# Computational notebook: a nanobody against HypC

The target is the hydrogenase assembly protein HypC, or possibly one domain of it.

Target sequence: MCLGIPAKIIEVDRENGVAVVDVFGNKAEVDITLVEDVEPGDYVMVHAGAAIAKVDEEQWKESFEMWKQVLEAVNREYERLYGNQSEA

Starting nanobody, residues numbered sequentially along the chain: QVQLQESGGGLVQAGGSLRLSCAASGSNFSDNIHGWYRQAPGKQRELLASIINSILTMYADSVKDRFTISRDNAKNTVYLQINSLKPEDTAVYYCNSVVIPSPSDLEFYWGQGTQVTVSS

Here is the predicted structure of the unmutated complex.
């Protein structure tokens, strides 16, 4: 199954077919040749370094919350395996 | 159903560098979360770096200016470049993959580790 990560377009380089996106507060460059007419501020789903879909803000927020839970679960599993360092 | 094999460890002098490799098989490599951890004798295993979807990398503060995680999807391999090594970096280094069948159903897979020993 293809699992996209939610990102927001910051700037677009149409000549080279790429865009700079924000993903969880980090900047990354993604291939935009699979989506049409992206603009700064657009919400996209990214898979394997490429934007694969434009999404609306509600869909983006739902995906963002899902990924936040995934990342928190990964951190919890690390703490569970190696001894609850700072948690009650 | 993910198998991970680390390589590239060894003995190195302080100030030196190594590139660790983690070959993955039996997985949807590009969809997984990949990470590197280490465990020194008498210490707890610690997360060093994670890479998600080829574009999101995260690092522990203790290593962020010296270590770089990357991946090669064509070879199903994750790398950790470890620079400016110190004796305190001596540990067994483990790679990890997290498979995400659903947001609430994570599967964690580990390699067997590769030893890095940094001499003064």
């Amino acid at each position: 199954m293809c699992l996209g990560i939610p990102a927001k377009i910051i700037e677009v380089d149409r000549e080279n077919g790429v865009a700079v996106v924000d993903v969880f507060g980090n900047k990354a460059e993604v291939d935009i040749t699979l989506v049409e007419d992206v603009e700064p501020g657009d919400y996209v789903m990214v898979h394997a370094g490429a934007a694969i879909a434009k999404v609306d803000e509600e869909q983006w927020k739902e995906s963002f919350e899902m990924w936040k839970q995934v990342l928190e679960a990964v951190n919890r599993e690390y703490e569970r395996l190696y001894g609850n360092q700072s948690e009650a | 159903q993910v198998q991970l094999q680390e390589s590239g460890g060894g003995l190195v002098q302080a100030g030196g560098s190594l590139r660790l490799s983690c070959a993955a098989s039996g997985s949807n490599f590009s969809d997984n979360i990949h990470g590197w951890y280490r465990q020194a004798p008498g210490k707890q295993r610690e997360l060093l770096a994670s890479i998600i979807n080829s574009i999101l990398t995260m690092y522990a503060d203790s290593v962020k200016d010296r270590f770089t995680i990357s991946r090669d999807n064509a070879k199903n391999t994750v790398y950790l470049q470890i620079n400016s090594l110190k004796p305190e970096d001596t540990a067994v280094y483990y790679c990890n993959s997290v498979v995400i069948p659903s947001p609430s159903d994570l599967e964690f897979y580990w390699g067997q580790g590769t030893q890095v020993t940094v001499s003064s």

Every structure and every binding outcome below was computed from modeled complexes of target and binder; none was measured.

## Trial 1: N to Y at 28, I to M at 52, F to L at 108

Three mutations were made together: N to Y at position 28 in CDR1, I to M at 52 in CDR2 and F to L at 108 in CDR3. The variant was predicted to bind more weakly, so the working design remained the starting nanobody. There, N28 only grazed target M1, I52 lay against target I5 and W67, and F108 covered target V74 and E77. The variant gave no trustworthy placement, so its new contacts can't be read, nor can the loss be assigned to one mutation.

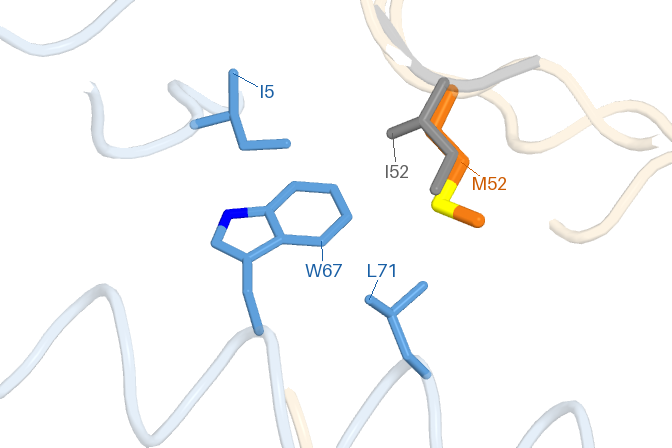
I to M at position 52, laid onto the earlier design's pose, near target I5, W67 and L71; the old side chain is gray, the new one orange and the target's residues blue. Only one of the repeated predictions is pictured each time, with dashes for its possible hydrogen bonds; a bond that most other predictions lack is treated as absent in the text.

## Trial 2: F to L at 108

Here F to L at position 108 was tested alone. It was computed to be unfavorable, and the working design was unchanged. F108, in CDR3, rested on target V74 and E77; with leucine the model no longer settled on a reliable pose. Leucine is nonpolar too, but it has no aromatic ring, so the ring probably matters at this spot.

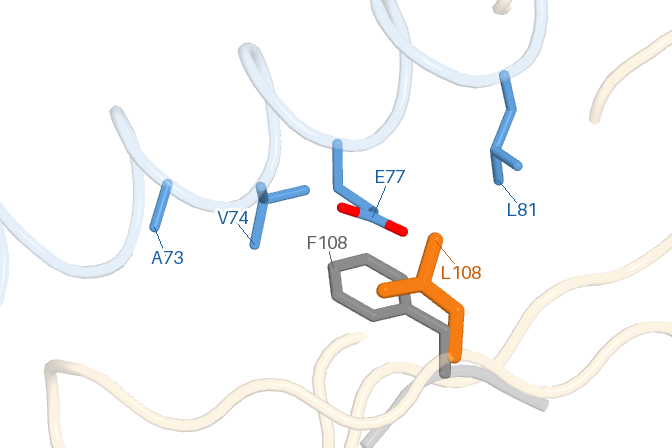
F to L at position 108, with target A73, V74, E77 and L81.

## Trial 3: I to F at 55, F to Y at 108

This trial paired I to F at position 55, in CDR2, with F to Y at 108. Predicted binding came out about level with the working design, and neither mutation was carried forward. I55 had touched target A28, V30 and V46; the larger F55 kept those and added V23 and G49. Y108 kept V74 and E77 and gained a hydrogen bond to the backbone of target A73, while the unchanged N53 gained one to the backbone of L3. The added contacts brought no predicted gain, and the contacts don't explain why.

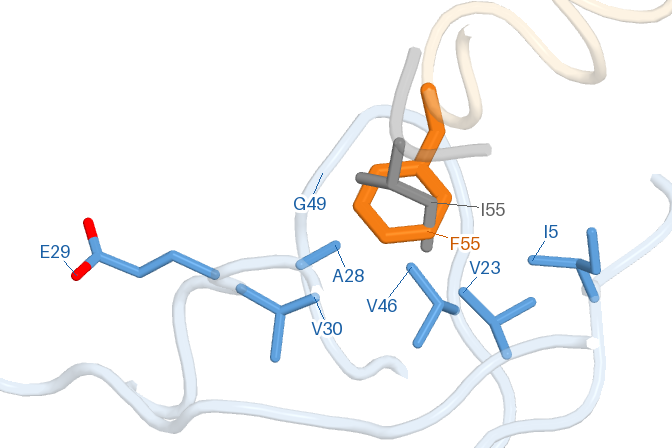
I to F at position 55, with target I5, V23, A28, E29, V30, V46 and G49.

## Trial 4: I to L at 52, V to L at 98

I to L at position 52 in CDR2 was combined with V to L at 98 in CDR3. The pair was predicted to bind more weakly, and the working design stood. I52 sat against target I5 and W67, and V98 against target V74. All three side chains involved are nonpolar, so polarity can't account for the drop. Without a dependable pose, the contacts don't show which leucine was at fault, or whether both were.

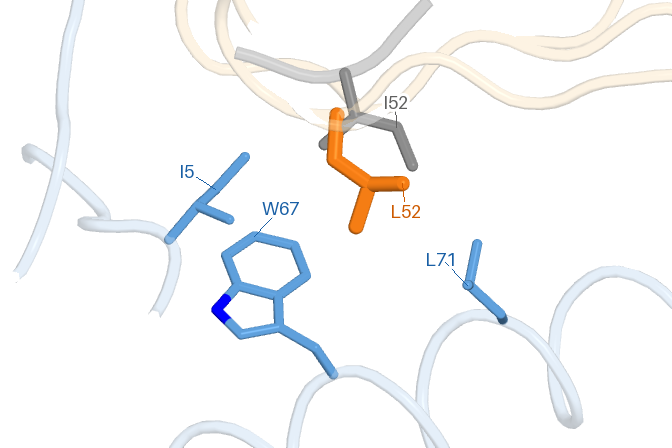
I to L at position 52, with target I5, W67 and L71.

## Trial 5: L to G at 56, V to P at 98

L to G at position 56 in CDR2 was tried with V to P at 98 in CDR3. The variant was computed to be unfavorable and was set aside. In the working design L56 covered target V23, F24 and N26, while V98 touched V74. Glycine has no side chain with which to cover anything, which may have contributed, but the proline change was made at the same time and the new complex could not be modeled with confidence.

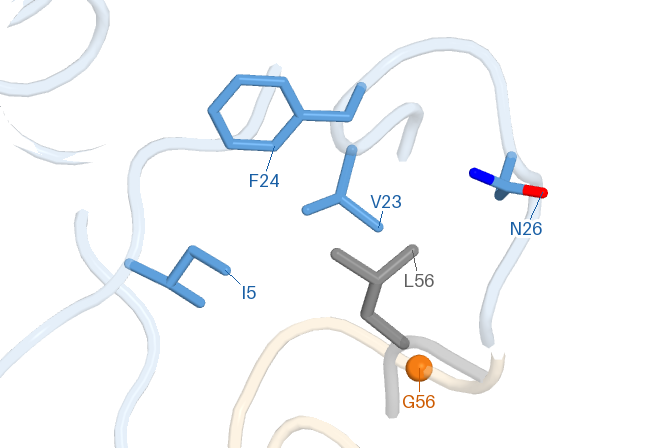
L to G at position 56, laid onto the earlier design's pose, with target I5, V23, F24 and N26.

## Trial 6: L to Y at 56, F to M at 108

This time L to Y at position 56 accompanied F to M at 108. The result was weaker predicted binding, with the working design retained. L56 had its place over target V23, F24 and N26, and F108 over V74 and E77; the variant's own arrangement was too uncertain to interpret. Methionine, like the leucine tested alone at 108, lacks an aromatic ring, a likely handicap, though the share due to Y56 is unknown.

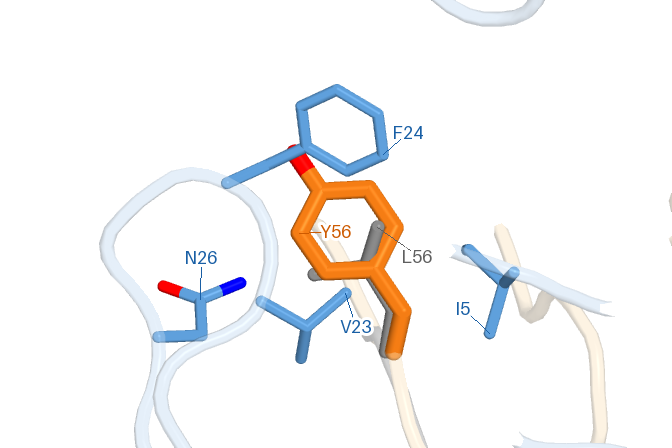
L to Y at position 56, with target I5, V23, F24 and N26.

## Trial 7: S to Y at 30, L to F at 106, F to G at 108

Three mutations went in: S to Y at position 30 in CDR1, and L to F at 106 and F to G at 108 in CDR3. Together they were predicted to bind more weakly, and none was kept. S30 had made only slight contact with target H47, L106 had leaned on V70, and F108 on V74 and E77. Glycine removes the whole side chain at 108, which plausibly hurt; the effects of Y30 and F106 can't be separated from it.

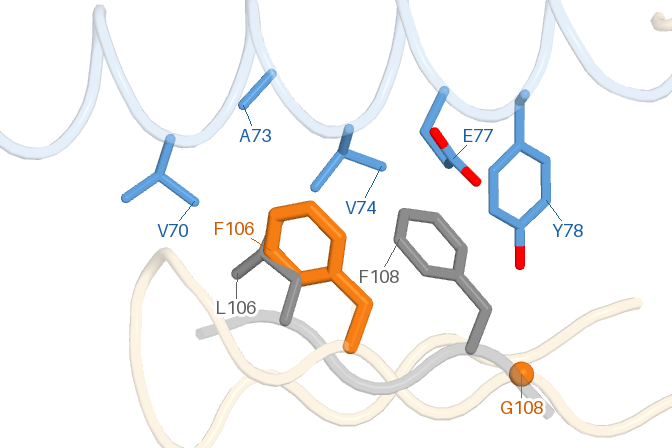
L to F at position 106 and F to G at position 108, with target V70, A73, V74, E77 and Y78.

## Trial 8: N to I at 28

N to I at position 28, in CDR1, was tested by itself. Predicted binding was essentially unchanged, and the working design kept its asparagine. N28 had only a marginal contact with target M1, and I28 had no lasting contact with the target at all. With so little to lose, the position probably tolerates quite different side chains.

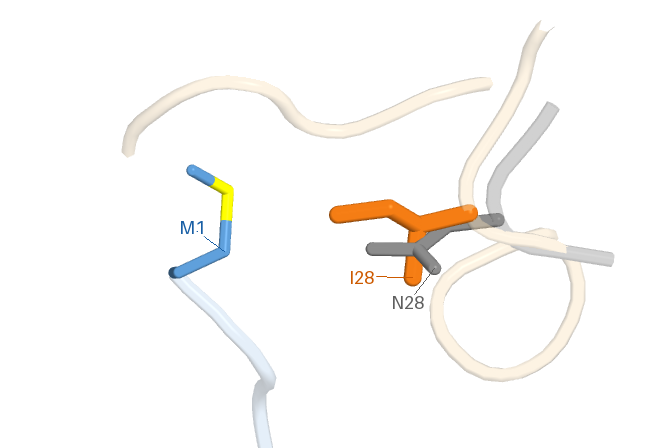
N to I at position 28, with target M1.

## Trial 9: S to D at 54, F to Y at 108

S to D at position 54, in CDR2, was joined with F to Y at 108. The pair was predicted to bind more tightly than the working design, and both mutations were carried forward. S54 had lightly touched target G49; D54 sat against A48. Y108 kept E77 but lost V74. Elsewhere, D31 gained contact with L3 and I55 with V23, while the backbone hydrogen bond from R45 to target Y78 disappeared. With gains and losses mixed, the contacts don't say which mutation helped.

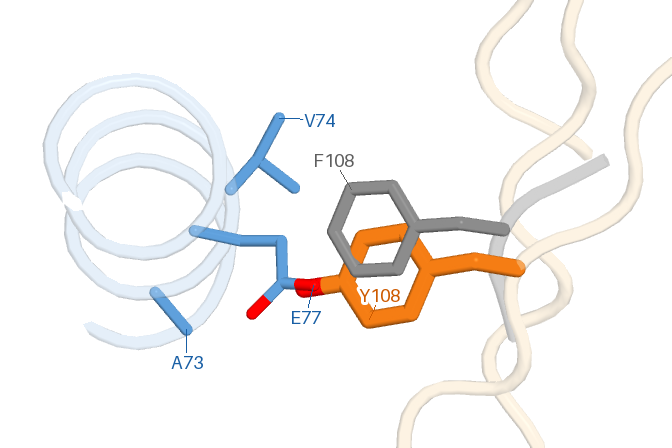
F to Y at position 108, with target A73, V74 and E77.

## Trial 10: D to Q at 54, Y to H at 108

Both newly adopted positions were changed again, D to Q at 54 and Y to H at 108. The variant was computed to be unfavorable, so D54 and Y108 stayed. They had rested on target A48 and E77 respectively, and the variant yielded no pose firm enough to compare. Glutamine is polar but lacks aspartate's negative charge, so lost charge is one possible reason; the histidine may equally have been responsible.

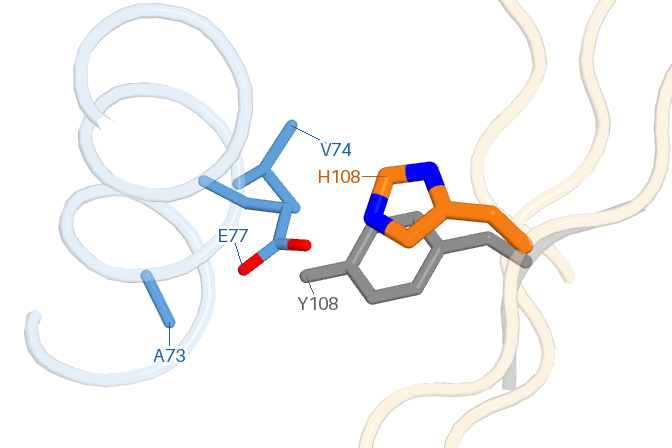
Y to H at position 108, with target A73, V74 and E77.

## Trial 11: S to V at 30, D to S at 31, L to Y at 106

S to V at position 30 and D to S at 31, both in CDR1, were combined with L to Y at 106 in CDR3. The variant was predicted to bind far more weakly, and the working design was unchanged. S30 had slight contact with target H47, and L106 lay on V70. D31 did more: it touched L3 and hydrogen-bonded to that residue's backbone. Serine is shorter and uncharged, so it may replace D31 poorly, but three simultaneous changes leave the cause open.

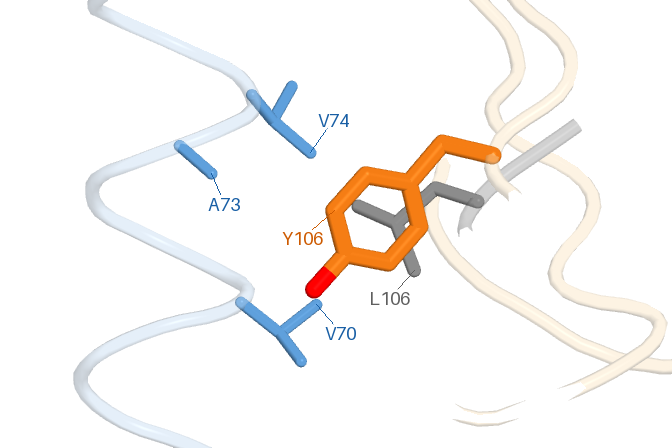
L to Y at position 106, with target V70, A73 and V74.

## Trial 12: I to V at 55

I to V at position 55 in CDR2 was made alone. It was computed to be favorable, and V55 joined the working design. I55 had reached target I5, V23, A28, V30 and V46; V55 kept V23, A28 and V46. Valine is smaller but still nonpolar, so it may simply suit the space better. The contacts, which became fewer, don't themselves explain the gain.

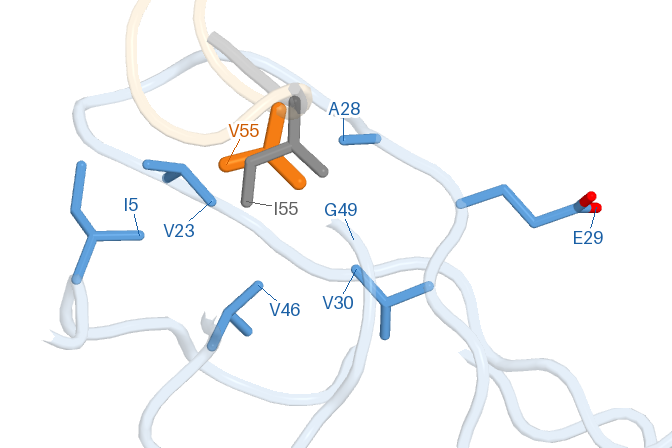
I to V at position 55, with target I5, V23, A28, E29, V30, V46 and G49.

## Trial 13: N to S at 28, S to L at 30, M to K at 58

N to S at position 28 and S to L at 30, in CDR1, came with M to K at 58 in CDR2. The trio was predicted to bind more tightly, and all three were carried forward. Positions 28 and 58 had no steady target contact before or after. S30 had made slight contact with target H47, whereas L30 settled against it; L106 lost A73. Leucine's larger nonpolar side chain may have helped, but no variant isolated it.

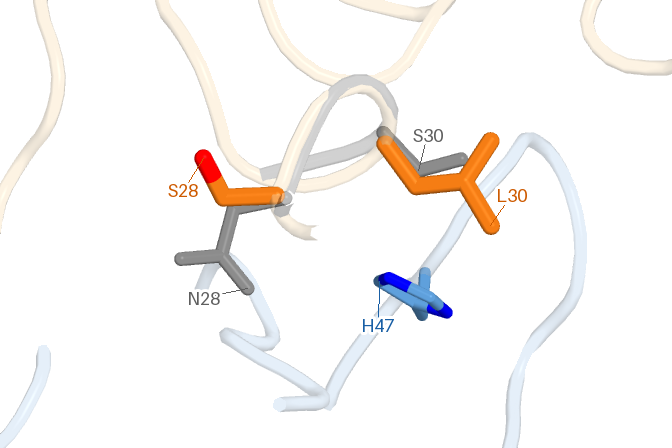
S to L at position 30 and N to S at position 28, with target H47.

## Trial 14: L to Q at 30, N to F at 53

L to Q at position 30 was paired with N to F at 53 in CDR2. Predicted binding was far weaker, and the working design held. L30 had rested on target H47. N53 had touched I5 and H47 and hydrogen-bonded to the backbone of V46 and A48. Phenylalanine's side chain cannot make hydrogen bonds of that kind, a likely part of the loss, though Q30 changed too and the pose was unreliable.

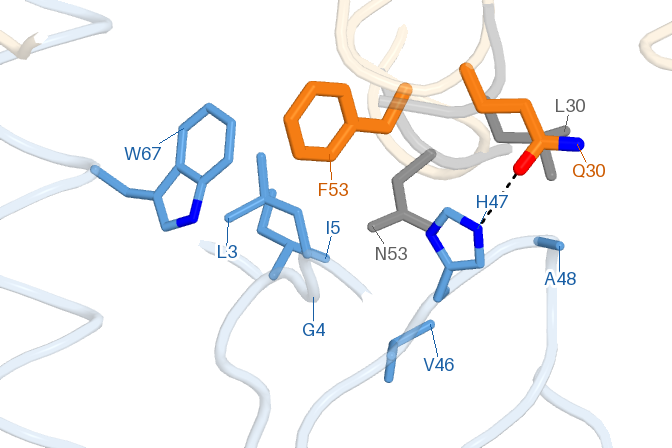
N to F at position 53 and L to Q at position 30, with target L3, G4, I5, V46, H47, A48 and W67.

## Trial 15: D to V at 31, I to L at 52

D to V at position 31 was combined with I to L at 52. The pair was computed to be strongly unfavorable and was not adopted. D31 had touched target C2 and L3, hydrogen-bonded to the backbone of L3 and formed another hydrogen bond with H47; I52 had lain against W67. Valine's side chain can't hydrogen-bond, so losing D31 probably mattered, but L52 may have added to the damage.

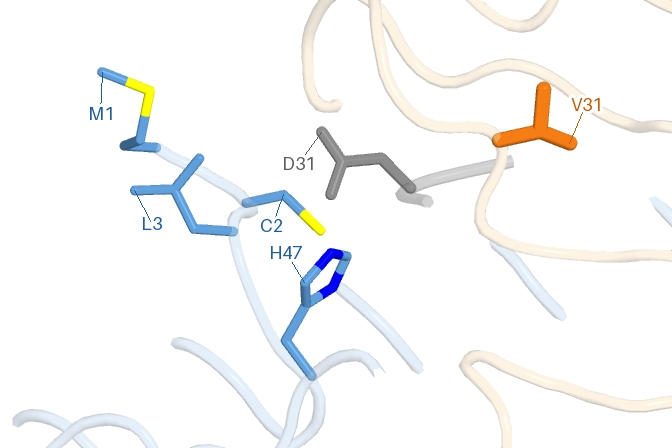
D to V at position 31, with target M1, C2, L3 and H47.

## Trial 16: L to R at 56, S to R at 104

Two arginines were introduced, L to R at position 56 in CDR2 and S to R at 104 in CDR3. The variant was predicted to bind far more weakly, leaving the working design as it was. L56 had contacted target N26, and S104 had come only lightly against Q69. A long, charged side chain is a doubtful replacement for leucine at 56, but the second arginine prevents a firm assignment, and no clear pose emerged.

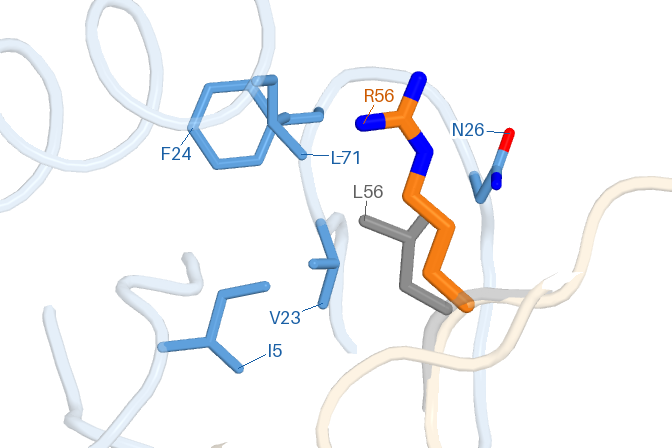
L to R at position 56, with target I5, V23, F24, N26 and L71.

## Trial 17: D to S at 54, Y to F at 108

D to S at position 54 and Y to F at 108 returned both positions to their starting residues. Predicted binding became far weaker, so D54 and Y108 were retained. S54 made only light contact with target A48 and G49, where D54 had sat firmly on A48. F108 kept E77 and regained V74, and L106 regained A73. The extra contacts did not rescue the variant; the result supports D54 and Y108 as a pair without dividing the credit.

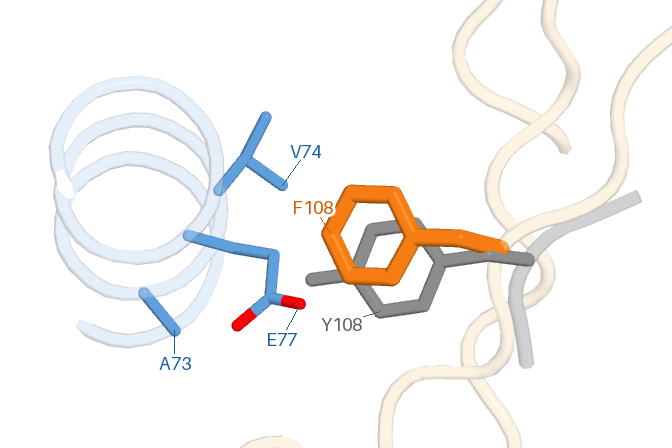
Y to F at position 108, with target A73, V74 and E77.

## Trial 18: N to S at 53

N to S at position 53 was examined alone. It was predicted to bind about as tightly as the working design, which kept N53. S53 lost the contacts with target I5 and H47 but preserved the hydrogen bonds to the backbone of V46 and A48, and its own backbone hydrogen-bonded with that of G49. Serine is smaller but still polar, which probably explains why the change was tolerated.

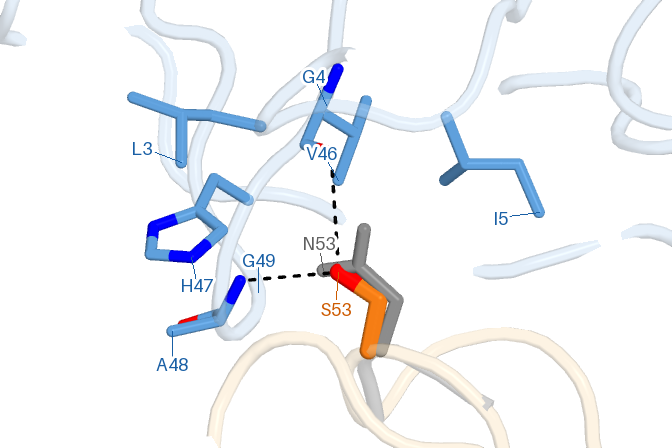
N to S at position 53, with target L3, G4, I5, V46, H47, A48 and G49.

## Trial 19: I to T at 52, P to L at 101

I to T at position 52 in CDR2 was joined by P to L at 101 in CDR3. The pair was computed to be favorable, and both mutations entered the working design. T52 kept contact with target W67, as I52 had. Position 101 had no steady target contact either way. Elsewhere, L56 gained L71 and V98 gained V74. Threonine's smaller side chain may fit well beside W67, but the gain can't be assigned to it alone.

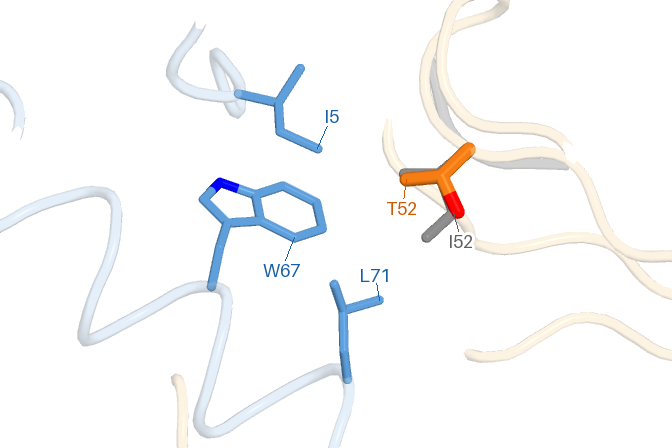
I to T at position 52, with target I5, W67 and L71.

## The final design

The working design after trial 19 was the best overall, and was predicted to bind far more tightly than the starting nanobody. It carries S28, L30, T52, D54, V55, K58, L101 and Y108.

Final sequence: QVQLQESGGGLVQAGGSLRLSCAASGSSFLDNIHGWYRQAPGKQRELLASITNDVLTKYADSVKDRFTISRDNAKNTVYLQINSLKPEDTAVYYCNSVVILSPSDLEYYWGQGTQVTVSS

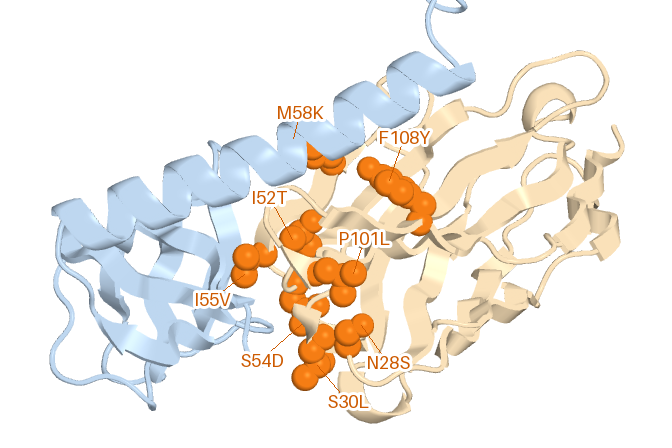
The whole final complex, with the target pale blue, the binder pale orange and the side chains that differ from the start as orange spheres.

## What this target wants from a binder

The predictions favor a polar CDR1 and CDR2 edge against target L3 and H47 to G49. Position 31 appears to want aspartate: serine and valine both came with large predicted losses, though never alone. Position 53 needs a small polar side chain; asparagine and serine were nearly equal, while phenylalanine failed in company with another change. Aspartate is favored at 54, but always alongside a change at 108.

The nonpolar parts of the surface call for fitted side chains rather than simply larger ones. Valine at 55 has the clearest support, having been tested alone. Leucine at 56 is the safest choice, since glycine, tyrosine and arginine all accompanied losses. At 52, isoleucine and threonine served, while leucine and methionine appeared only in weaker variants. Leucine at 30 looks useful beside H47, though its benefit was never isolated.

In CDR3, position 108 needs an aromatic ring against the helix bearing V74 and E77; leucine alone was unfavorable. Tyrosine is favored together with D54, while histidine failed in a pair. V98 and L106 are best left alone, as their replacements appeared only in losing combinations. Position 28 is tolerant, and the separate effects of K58 and L101 remain unknown.